The target was a bacterial glycosyltransferase subfamily 4-like N-terminal domain-containing protein.

Target sequence: MKIAHLVLSNVYAGIEQHVNELILEQQKECEVILICNAEIEDKFDSSNIVIIKNFSRKSPLGLLKLFLLIKKMNLDLIHTHGSKTSSIINSIRKLINIKHVATAHGIKKKTTPFLKADNCTWY

Starting nanobody, numbered sequentially along the chain: QVQLQESGGGLVQAGGSLRLSCAVSGITNYTGDLYWYRQAPGKQRELVAIIYKKGRTDYADSAKGRFTISRDNTKNTVYLQMDNLKPEDTAVYYCNAPRFLHDYWGQGTQVTVSS

Backbone model:
Amino acid sequence: MKIAHLVLSNVYAGIEQHVNELILEQQKECEVILICNAEIEDKFDSSNIVIIKNFSRKSPLGLLKLFLLIKKMNLDLIHTHGSKTSSIINSIRKLINIKHVATAHGIKKKTTPFLKADNCTWY
Amino acid sequence: QVQLQESGGGLVQAGGSLRLSCAVSGITNYTGDLYWYRQAPGKQRELVAIIYKKGRTDYADSAKGRFTISRDNTKNTVYLQMDNLKPEDTAVYYCNAPRFLHDYWGQGTQVTVSS
Repeated sequence: MKIAHLVLSNVYAGIEQHVNELILEQQKECEVILICNAEIEDKFDSSNIVIIKNFSRKSPLGLLKLFLLIKKMNLDLIHTHGSKTSSIINSIRKLINIKHVATAHGIKKKTTPFLKADNCTWY
Repeated sequence: QVQLQESGGGLVQAGGSLRLSCAVSGITNYTGDLYWYRQAPGKQRELVAIIYKKGRTDYADSAKGRFTISRDNTKNTVYLQMDNLKPEDTAVYYCNAPRFLHDYWGQGTQVTVSS
């Protein structure tokens, strides 16, 4: 199973630290890729990271580049963190037949997450 | 280009120790994640230990307290120290350097623990 996490934060804080711990647990059972900005890349323990540069969701070229990148990964699931990242994936999801899990805030547990097949919004 | 070579396997009595080495060549300062796996005959390959780029480590339950993964950047080598070995530790041990587009695997080194 091949999972990607999309984090477009410019700072490393509580959400990003939670994502770091989630990735480390998932790496024990799955291939896990982190997609993030260069500014926070060195804060994560994993080295399986793809850096997105100068991304804009309002740019058709930027969306195309992201789509092609995701296609190359052959993912089973993409997990977006925050509303902006969820919106980006929703913009291209008809072109990428990949399961999408979205988290807004409040991922509370470090247990092996149950991956949901539907696109749920969490509070 | 990048190559992984395991060494240090062999035959040892139960309760004994071995140190496996994973030498990385084709790149001068490999600092990425490195995994040790093992595979016994007729079984699926299983994770044993991980060392991450920042030095954090994780272990499978079967390895905790007995095995230690470590890195020597001056030798471009990752080690697996295996203590208090048991017959069920008998397997081929592989090192793996996962990458987005290209996984690198060693050829494996045989570890045999006699009772």

All structures and effects reported here were predicted by a structural model and have not been verified experimentally.

## Mutant 1: Y35R and F100Y

The starting design served as the initial reference. Its Y35, in CDR1, hydrogen-bonded to target Q27, while F100, in CDR3, lay against target I33, V50, L69 and M73 and made a backbone hydrogen bond to N48. Together, Y35R and F100Y were predicted to be deleterious. The mutant could not be placed reliably on the target, and neither mutation could be singled out as the cause.

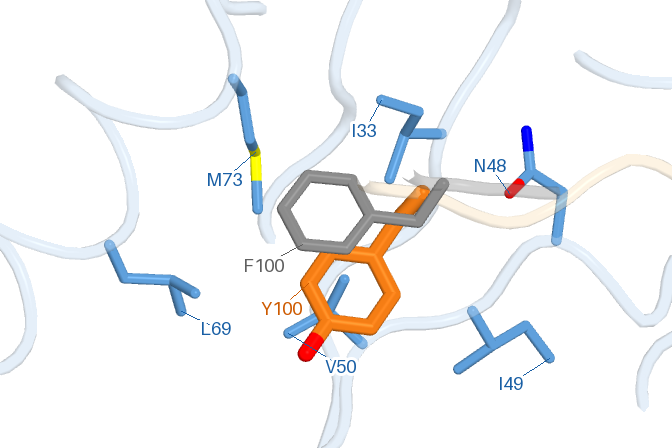
F100Y, with the old side chain in gray, the new one in orange, and target I33, N48, V50, L69 and M73 in blue. These views use one predicted model apiece and draw its polar contacts as dashes; the description keeps to bonds found in a majority of the models.

## Mutant 2: D33T

D33T replaced a CDR1 aspartate that hydrogen-bonded to target Q27 and to the target loop residues S46 and S47. The modelled interaction got weaker, and no dependable binding geometry emerged. Threonine is branched and neutral, so it probably could not reproduce the hydrogen bonding of the carboxylate.

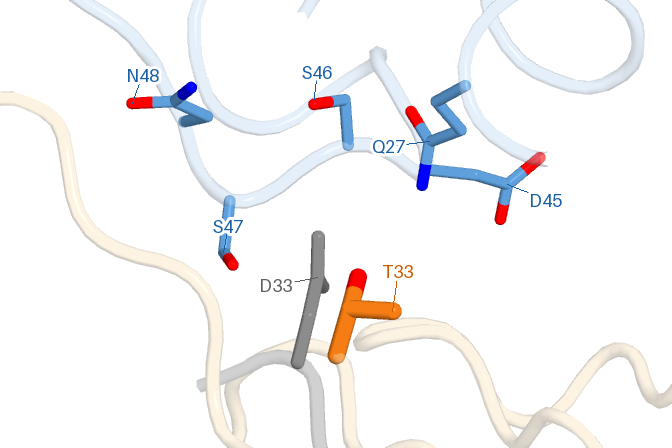
D33T beside target Q27, S46 and S47.

## Mutant 3: Y35W and Y52V

Y35W enlarged the residue bonded to target Q27, and Y52V removed a CDR2 ring that rested against target L24 and D45. The pair was expected to hurt binding severely. With the mutant's placement uncertain, crowding at position 35 and lost packing at position 52 both remained plausible causes.

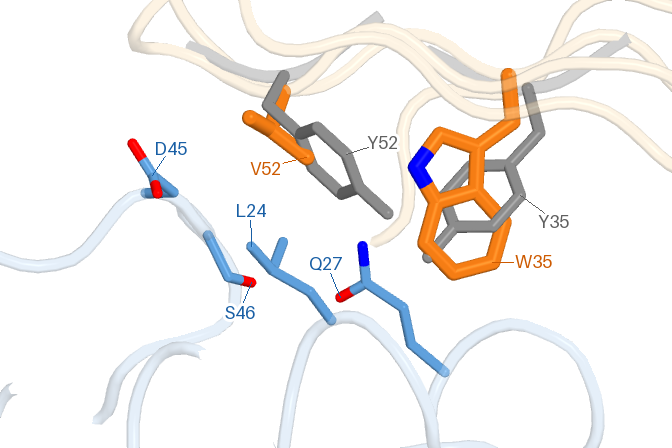
Y52V and Y35W with target L24, Q27, D45 and S46.

## Mutant 4: D58E

In CDR2, D58 lay against K28 of a target helix. D58E, which lengthened the side chain but kept its charge, was predicted to diminish binding greatly. No new contacts could be assigned with confidence, although a longer acid may have come unfavorably close to target E25.

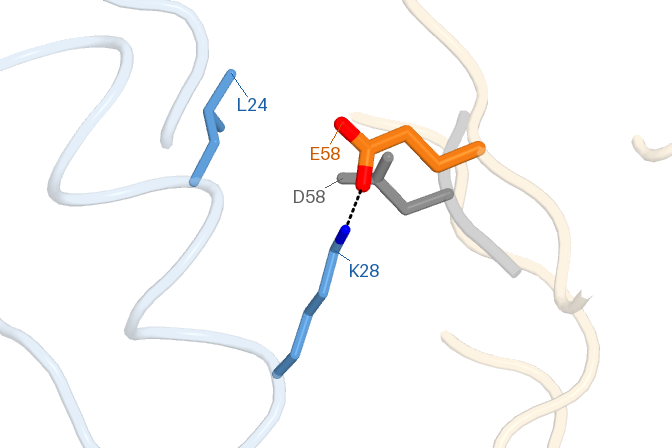
D58E near target L24 and K28.

## Mutant 5: D33S

D33S put a small hydroxyl in place of the carboxylate beside target Q27, S46 and S47. The prediction was strongly deleterious, with no well-defined complex. Because serine is unbranched, loss of the carboxylate offered a better common explanation for this mutant and D33T than steric crowding did.

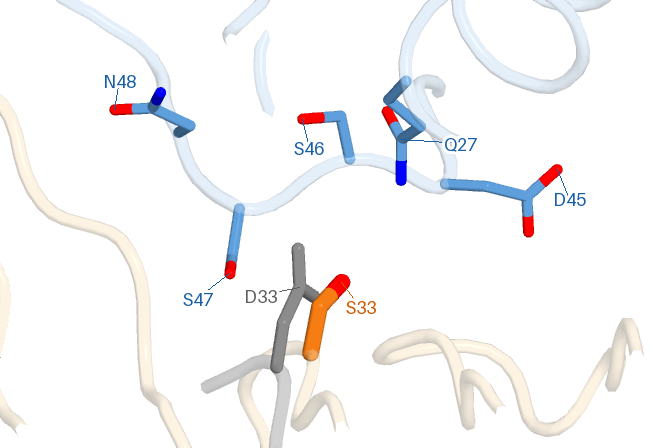
D33S with target Q27 and the loop from D45 to N48.

## Mutant 6: Y35T and D58E

Y35T shortened the hydrogen-bonding partner of target Q27, while D58E extended the acid next to target K28. The modelled interaction became much weaker, and the binder's position was unresolved. D58E had been very damaging alone, so the result said little about threonine at position 35.

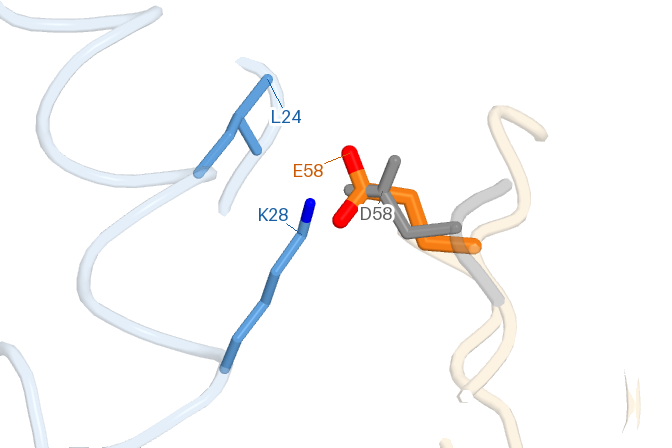
The D58E mutation of this pair, with target L24 and K28.

## Mutant 7: D33A

D33A left only a methyl side chain where aspartate had engaged target Q27, S46 and S47. It was predicted to diminish binding sharply and gave no trustworthy complex. Alanine cannot form side-chain hydrogen bonds, and the threonine and serine results suggested that even a hydroxyl was an inadequate substitute for the acid.

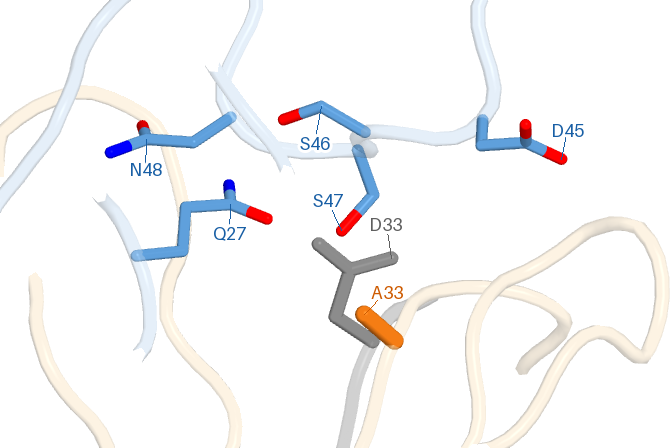
D33A facing target Q27, S46 and S47.

## Mutant 8: Y52F

Y52F removed just the hydroxyl from the binder ring that contacted target L24 and D45. This was expected to hurt considerably, and the model did not settle on a binding mode. The reference contacts did not explain so large an effect, though the hydroxyl may have suited the polar surroundings near target Q27.

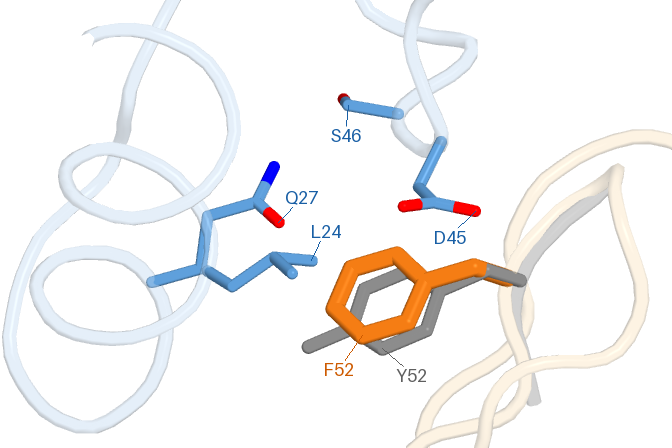
Y52F among target L24, Q27, D45 and S46.

## Mutant 9: R56M

R56, in CDR2, formed salt bridges with target E21 and D45 and leaned against L24. R56M, which kept a long side chain without the charge, was predicted to be highly deleterious. Its contacts could not be determined, but the likely cost was the loss of charge pairing with the target's acids.

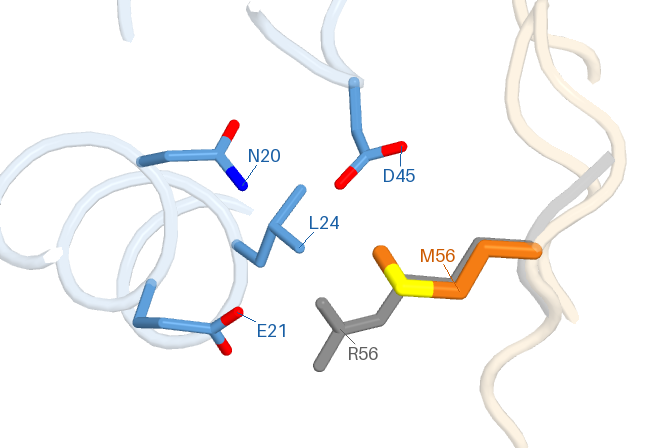
R56M overlaid on the reference pose, with target E21, L24 and D45.

## Mutant 10: R56G

R56G removed the whole side chain that reached target E21, L24 and D45. The modelled interaction weakened greatly, leaving no reliable arrangement of the chains. That neither methionine nor glycine could stand in for arginine pointed to its charged tip as the important feature.

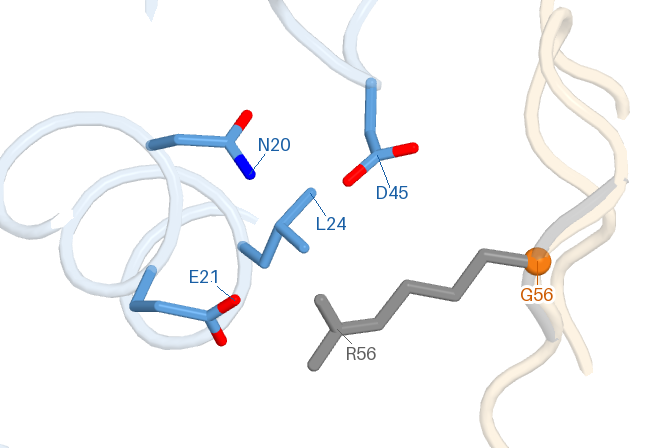
R56G superimposed on the reference pose, near target E21, L24 and D45.

## Mutant 11: D58K

D58K reversed the charge of the binder residue lying against target K28. It was predicted to boost binding, and the mutant became the reference.

K58 formed a salt bridge with target E25 and ran alongside L24 and K28. Binder I50 gained contact with target Q27, and binder Y52 touched target S46 and took over hydrogen bonding to Q27 from binder D33 and Y35. Lysine probably suited this helix by combining a nonpolar stem with a charge complementary to E25, which neither aspartate nor glutamate offered.

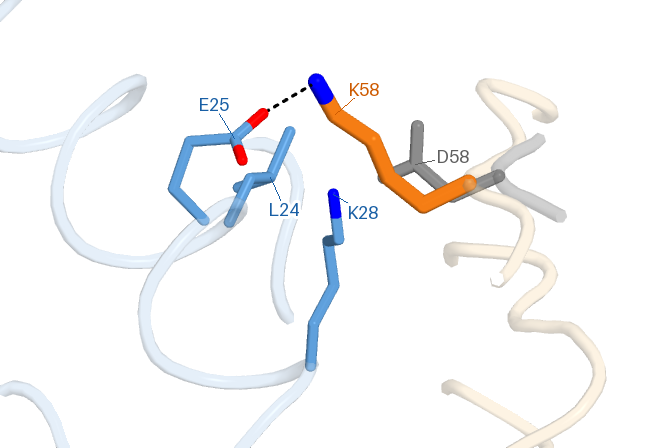
D58K with target L24, E25 and K28.

## Mutant 12: K58Q

K58Q substituted a neutral amide for the lysine that contacted target L24, E25 and K28. Relative to the new reference, it was expected to hurt substantially. Q58 still touched target L24 and K28 and hydrogen-bonded to the L24 backbone, but the salt bridge disappeared, as did the contact between binder Y52 and target S46. The new hydrogen bond apparently did not make up for these losses.

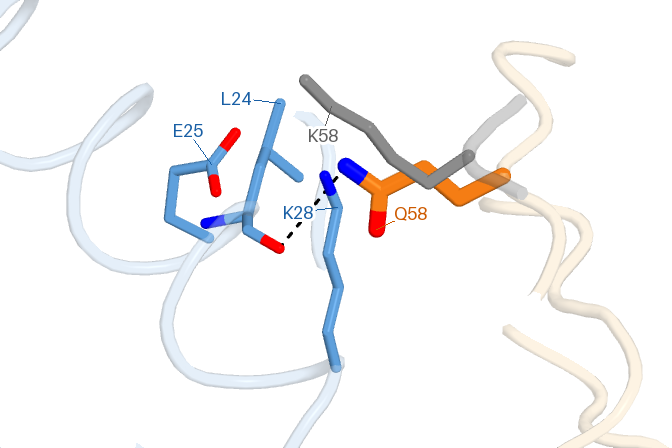
K58Q alongside target L24, E25 and K28.

## Mutant 13: G32L and K53R

G32, in CDR1, only grazed target S47. K53, in CDR2, formed a salt bridge with target E41, lay along D45, S46 and S47, and hydrogen-bonded to the S46 backbone. Combining G32L with K53R was predicted to be beneficial, and both were carried into the reference.

R53 kept the salt bridge and bonded to the backbone of target E41, F44 and S46, although it and binder K54 no longer packed against target D45. L32 remained peripheral. Arginine's broad hydrogen-bonding head plausibly matched the loop's carbonyls, but the mutations were not tested separately.

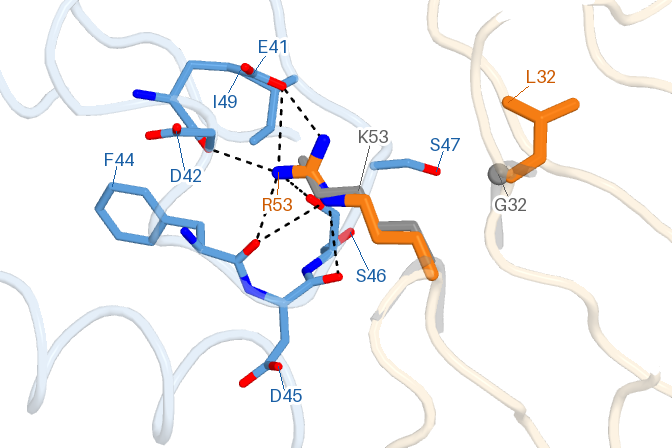
K53R and G32L with target E41, F44, D45, S46 and S47.

## Mutant 14: K58S and F100V

K58S shortened the lysine paired with target E25, and F100V reduced the side chain contacting target I33, V50, K72 and M73. The combination was predicted to be neutral and was not retained.

S58 made only glancing contact with target K28, while V100 preserved the backbone bond to target N48 and the packing against I33, V50 and M73. The contacts did not explain why losing the salt bridge was tolerated here but not in K58Q. Valine may have compensated, or serine may have been easier to accommodate than glutamine.

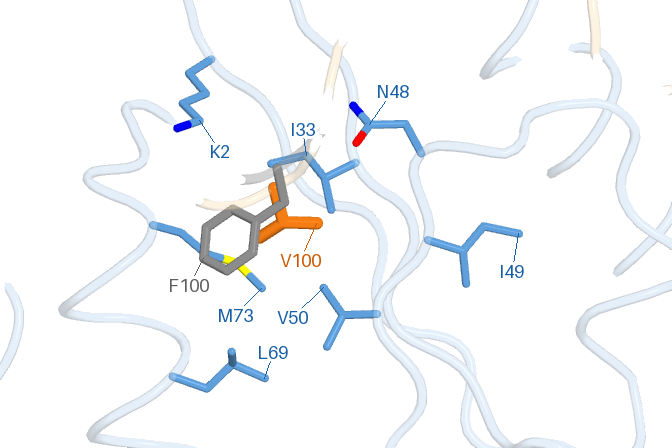
F100V near target I33, N48, V50 and M73.

## Mutant 15: R53G

R53G deleted the side chain that paired with target E41 and bonded to the backbone of the adjoining loop. Predicted binding was greatly diminished, and the complex was poorly defined. Glycine could supply none of those side-chain interactions and may also have made CDR2 more flexible.

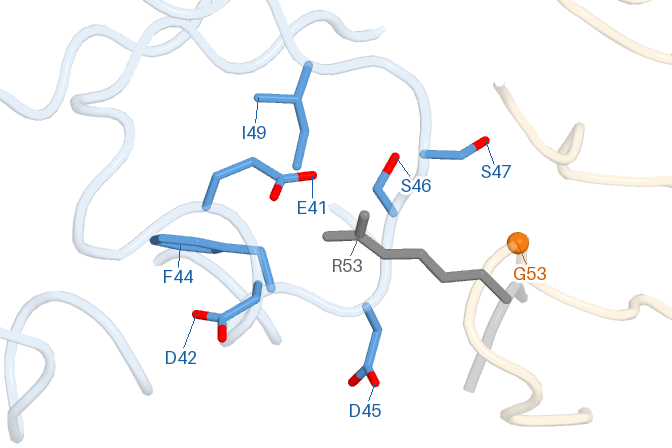
R53G beside target E41, F44, S46 and S47.

## Mutant 16: R53D

R53D placed an acid where arginine had engaged target E41, F44, S46 and S47. The modelled interaction got far weaker, with no credible placement of the binder. Like glycine, aspartate lacked arginine's hydrogen-bond donors, and it was probably also repelled by target E41 and D45.

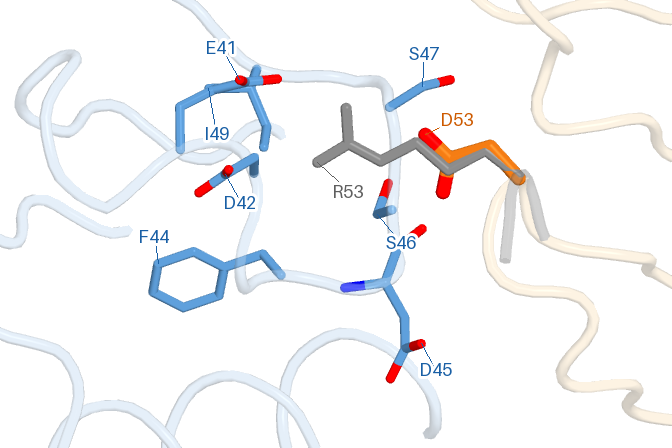
R53D laid onto the reference pose, with target E41, F44, D45 and S46.

## Mutant 17: P98K

P98K replaced a CDR3 proline that scarcely reached target N48. The mutation was expected to help, and it joined the reference. K98 rested against target E31, while binder I50 gained contact with target K28 and binder F100 lost contact with target K72. No salt bridge was seen for K98, but general attraction to E31 or release of proline's backbone constraint could have contributed.

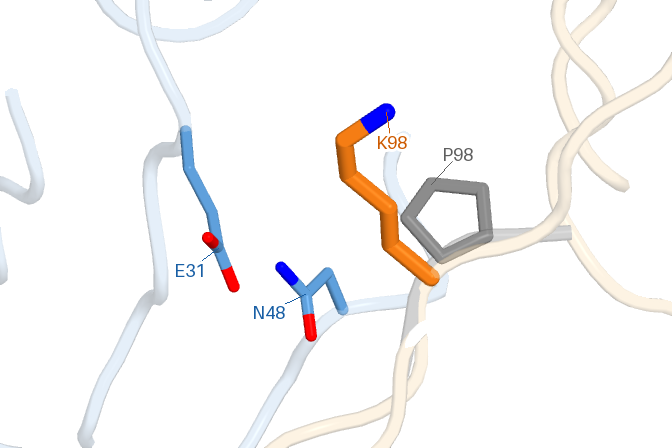
P98K with target E31 and N48.

## Mutant 18: L101N

In CDR3, L101 sat against target K72 and M73. L101N left the modelled interaction essentially unchanged, so the reference stood. N101 only brushed target K2 and K72. Binder Y52 gained a hydrogen bond to the target L24 backbone, and binder I50 lost its contact with target K28. Either the leucine contributed little or these changes offset one another.

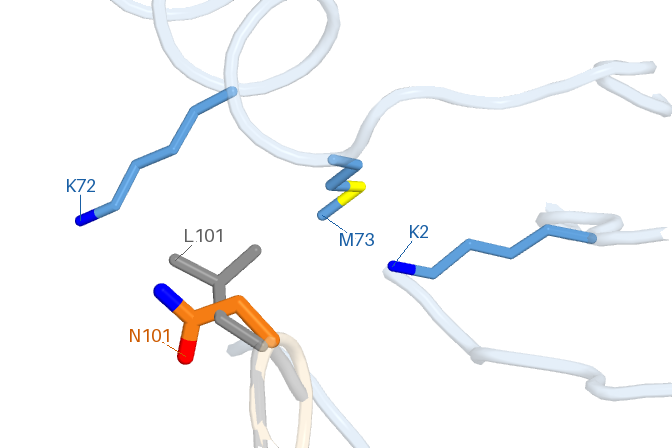
L101N near target K2, K72 and M73.

## Mutant 19: F100E and L101N

In the reference, F100 contacted target V50 and made a backbone hydrogen bond to N48, while L101 touched target K72 and M73. Making both polar with F100E and L101N was predicted to be neutral, and neither mutation was kept.

E100 had only marginal contact with target N48, I49 and V50. N101 hydrogen-bonded to target K2 and lay against I33 and M73, and binder Y52 again bonded to the target L24 backbone. This end of CDR3 seemed able to trade one set of contacts for another.

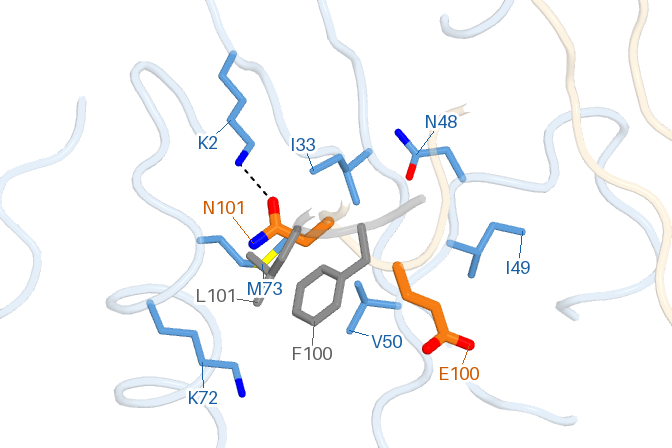
L101N and F100E with target K2, I33, N48, V50 and M73.

## Final design and target preferences

The best design was mutant 17, which carried G32L, K53R, D58K and P98K. Its interface was modelled with confidence, and its predicted interaction was much stronger than that of the starting nanobody.

Final sequence: QVQLQESGGGLVQAGGSLRLSCAVSGITNYTLDLYWYRQAPGKQRELVAIIYRKGRTKYADSAKGRFTISRDNTKNTVYLQMDNLKPEDTAVYYCNAKRFLHDYWGQGTQVTVSS

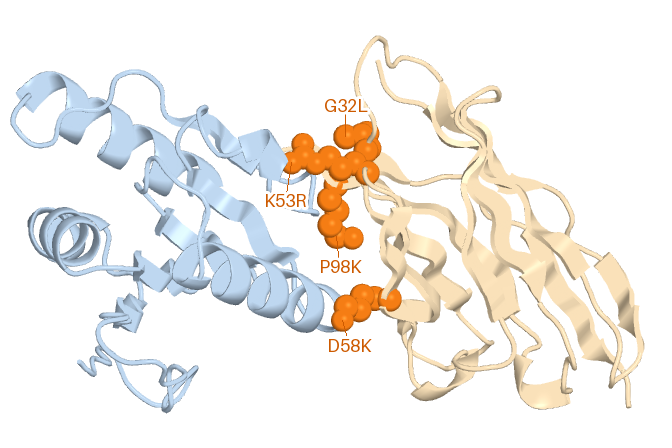
The final complex, with the target in pale blue, the binder in pale orange, and the side chains changed by G32L, K53R, D58K and P98K as orange spheres.

The predictions favored long, positively charged binder side chains facing the target's acids: R53 at E41 and the neighboring loop backbone, R56 at E21 and D45, K58 at E25, and K98 near E31. They also favored keeping binder D33 for hydrogen bonds to target S46 and S47, and binder Y52, with its hydroxyl, beside target L24 and Q27. Binder positions 100 and 101 appeared more tolerant, accepting smaller or polar residues in some combinations, while positions 32 and 35 were never varied alone.

The predictions argued against small neutral replacements for binder D33, removal of the Y52 hydroxyl, and loss of the arginine at position 53 or 56. At position 58 they disfavored acids and glutamine, although serine was tolerated alongside F100V.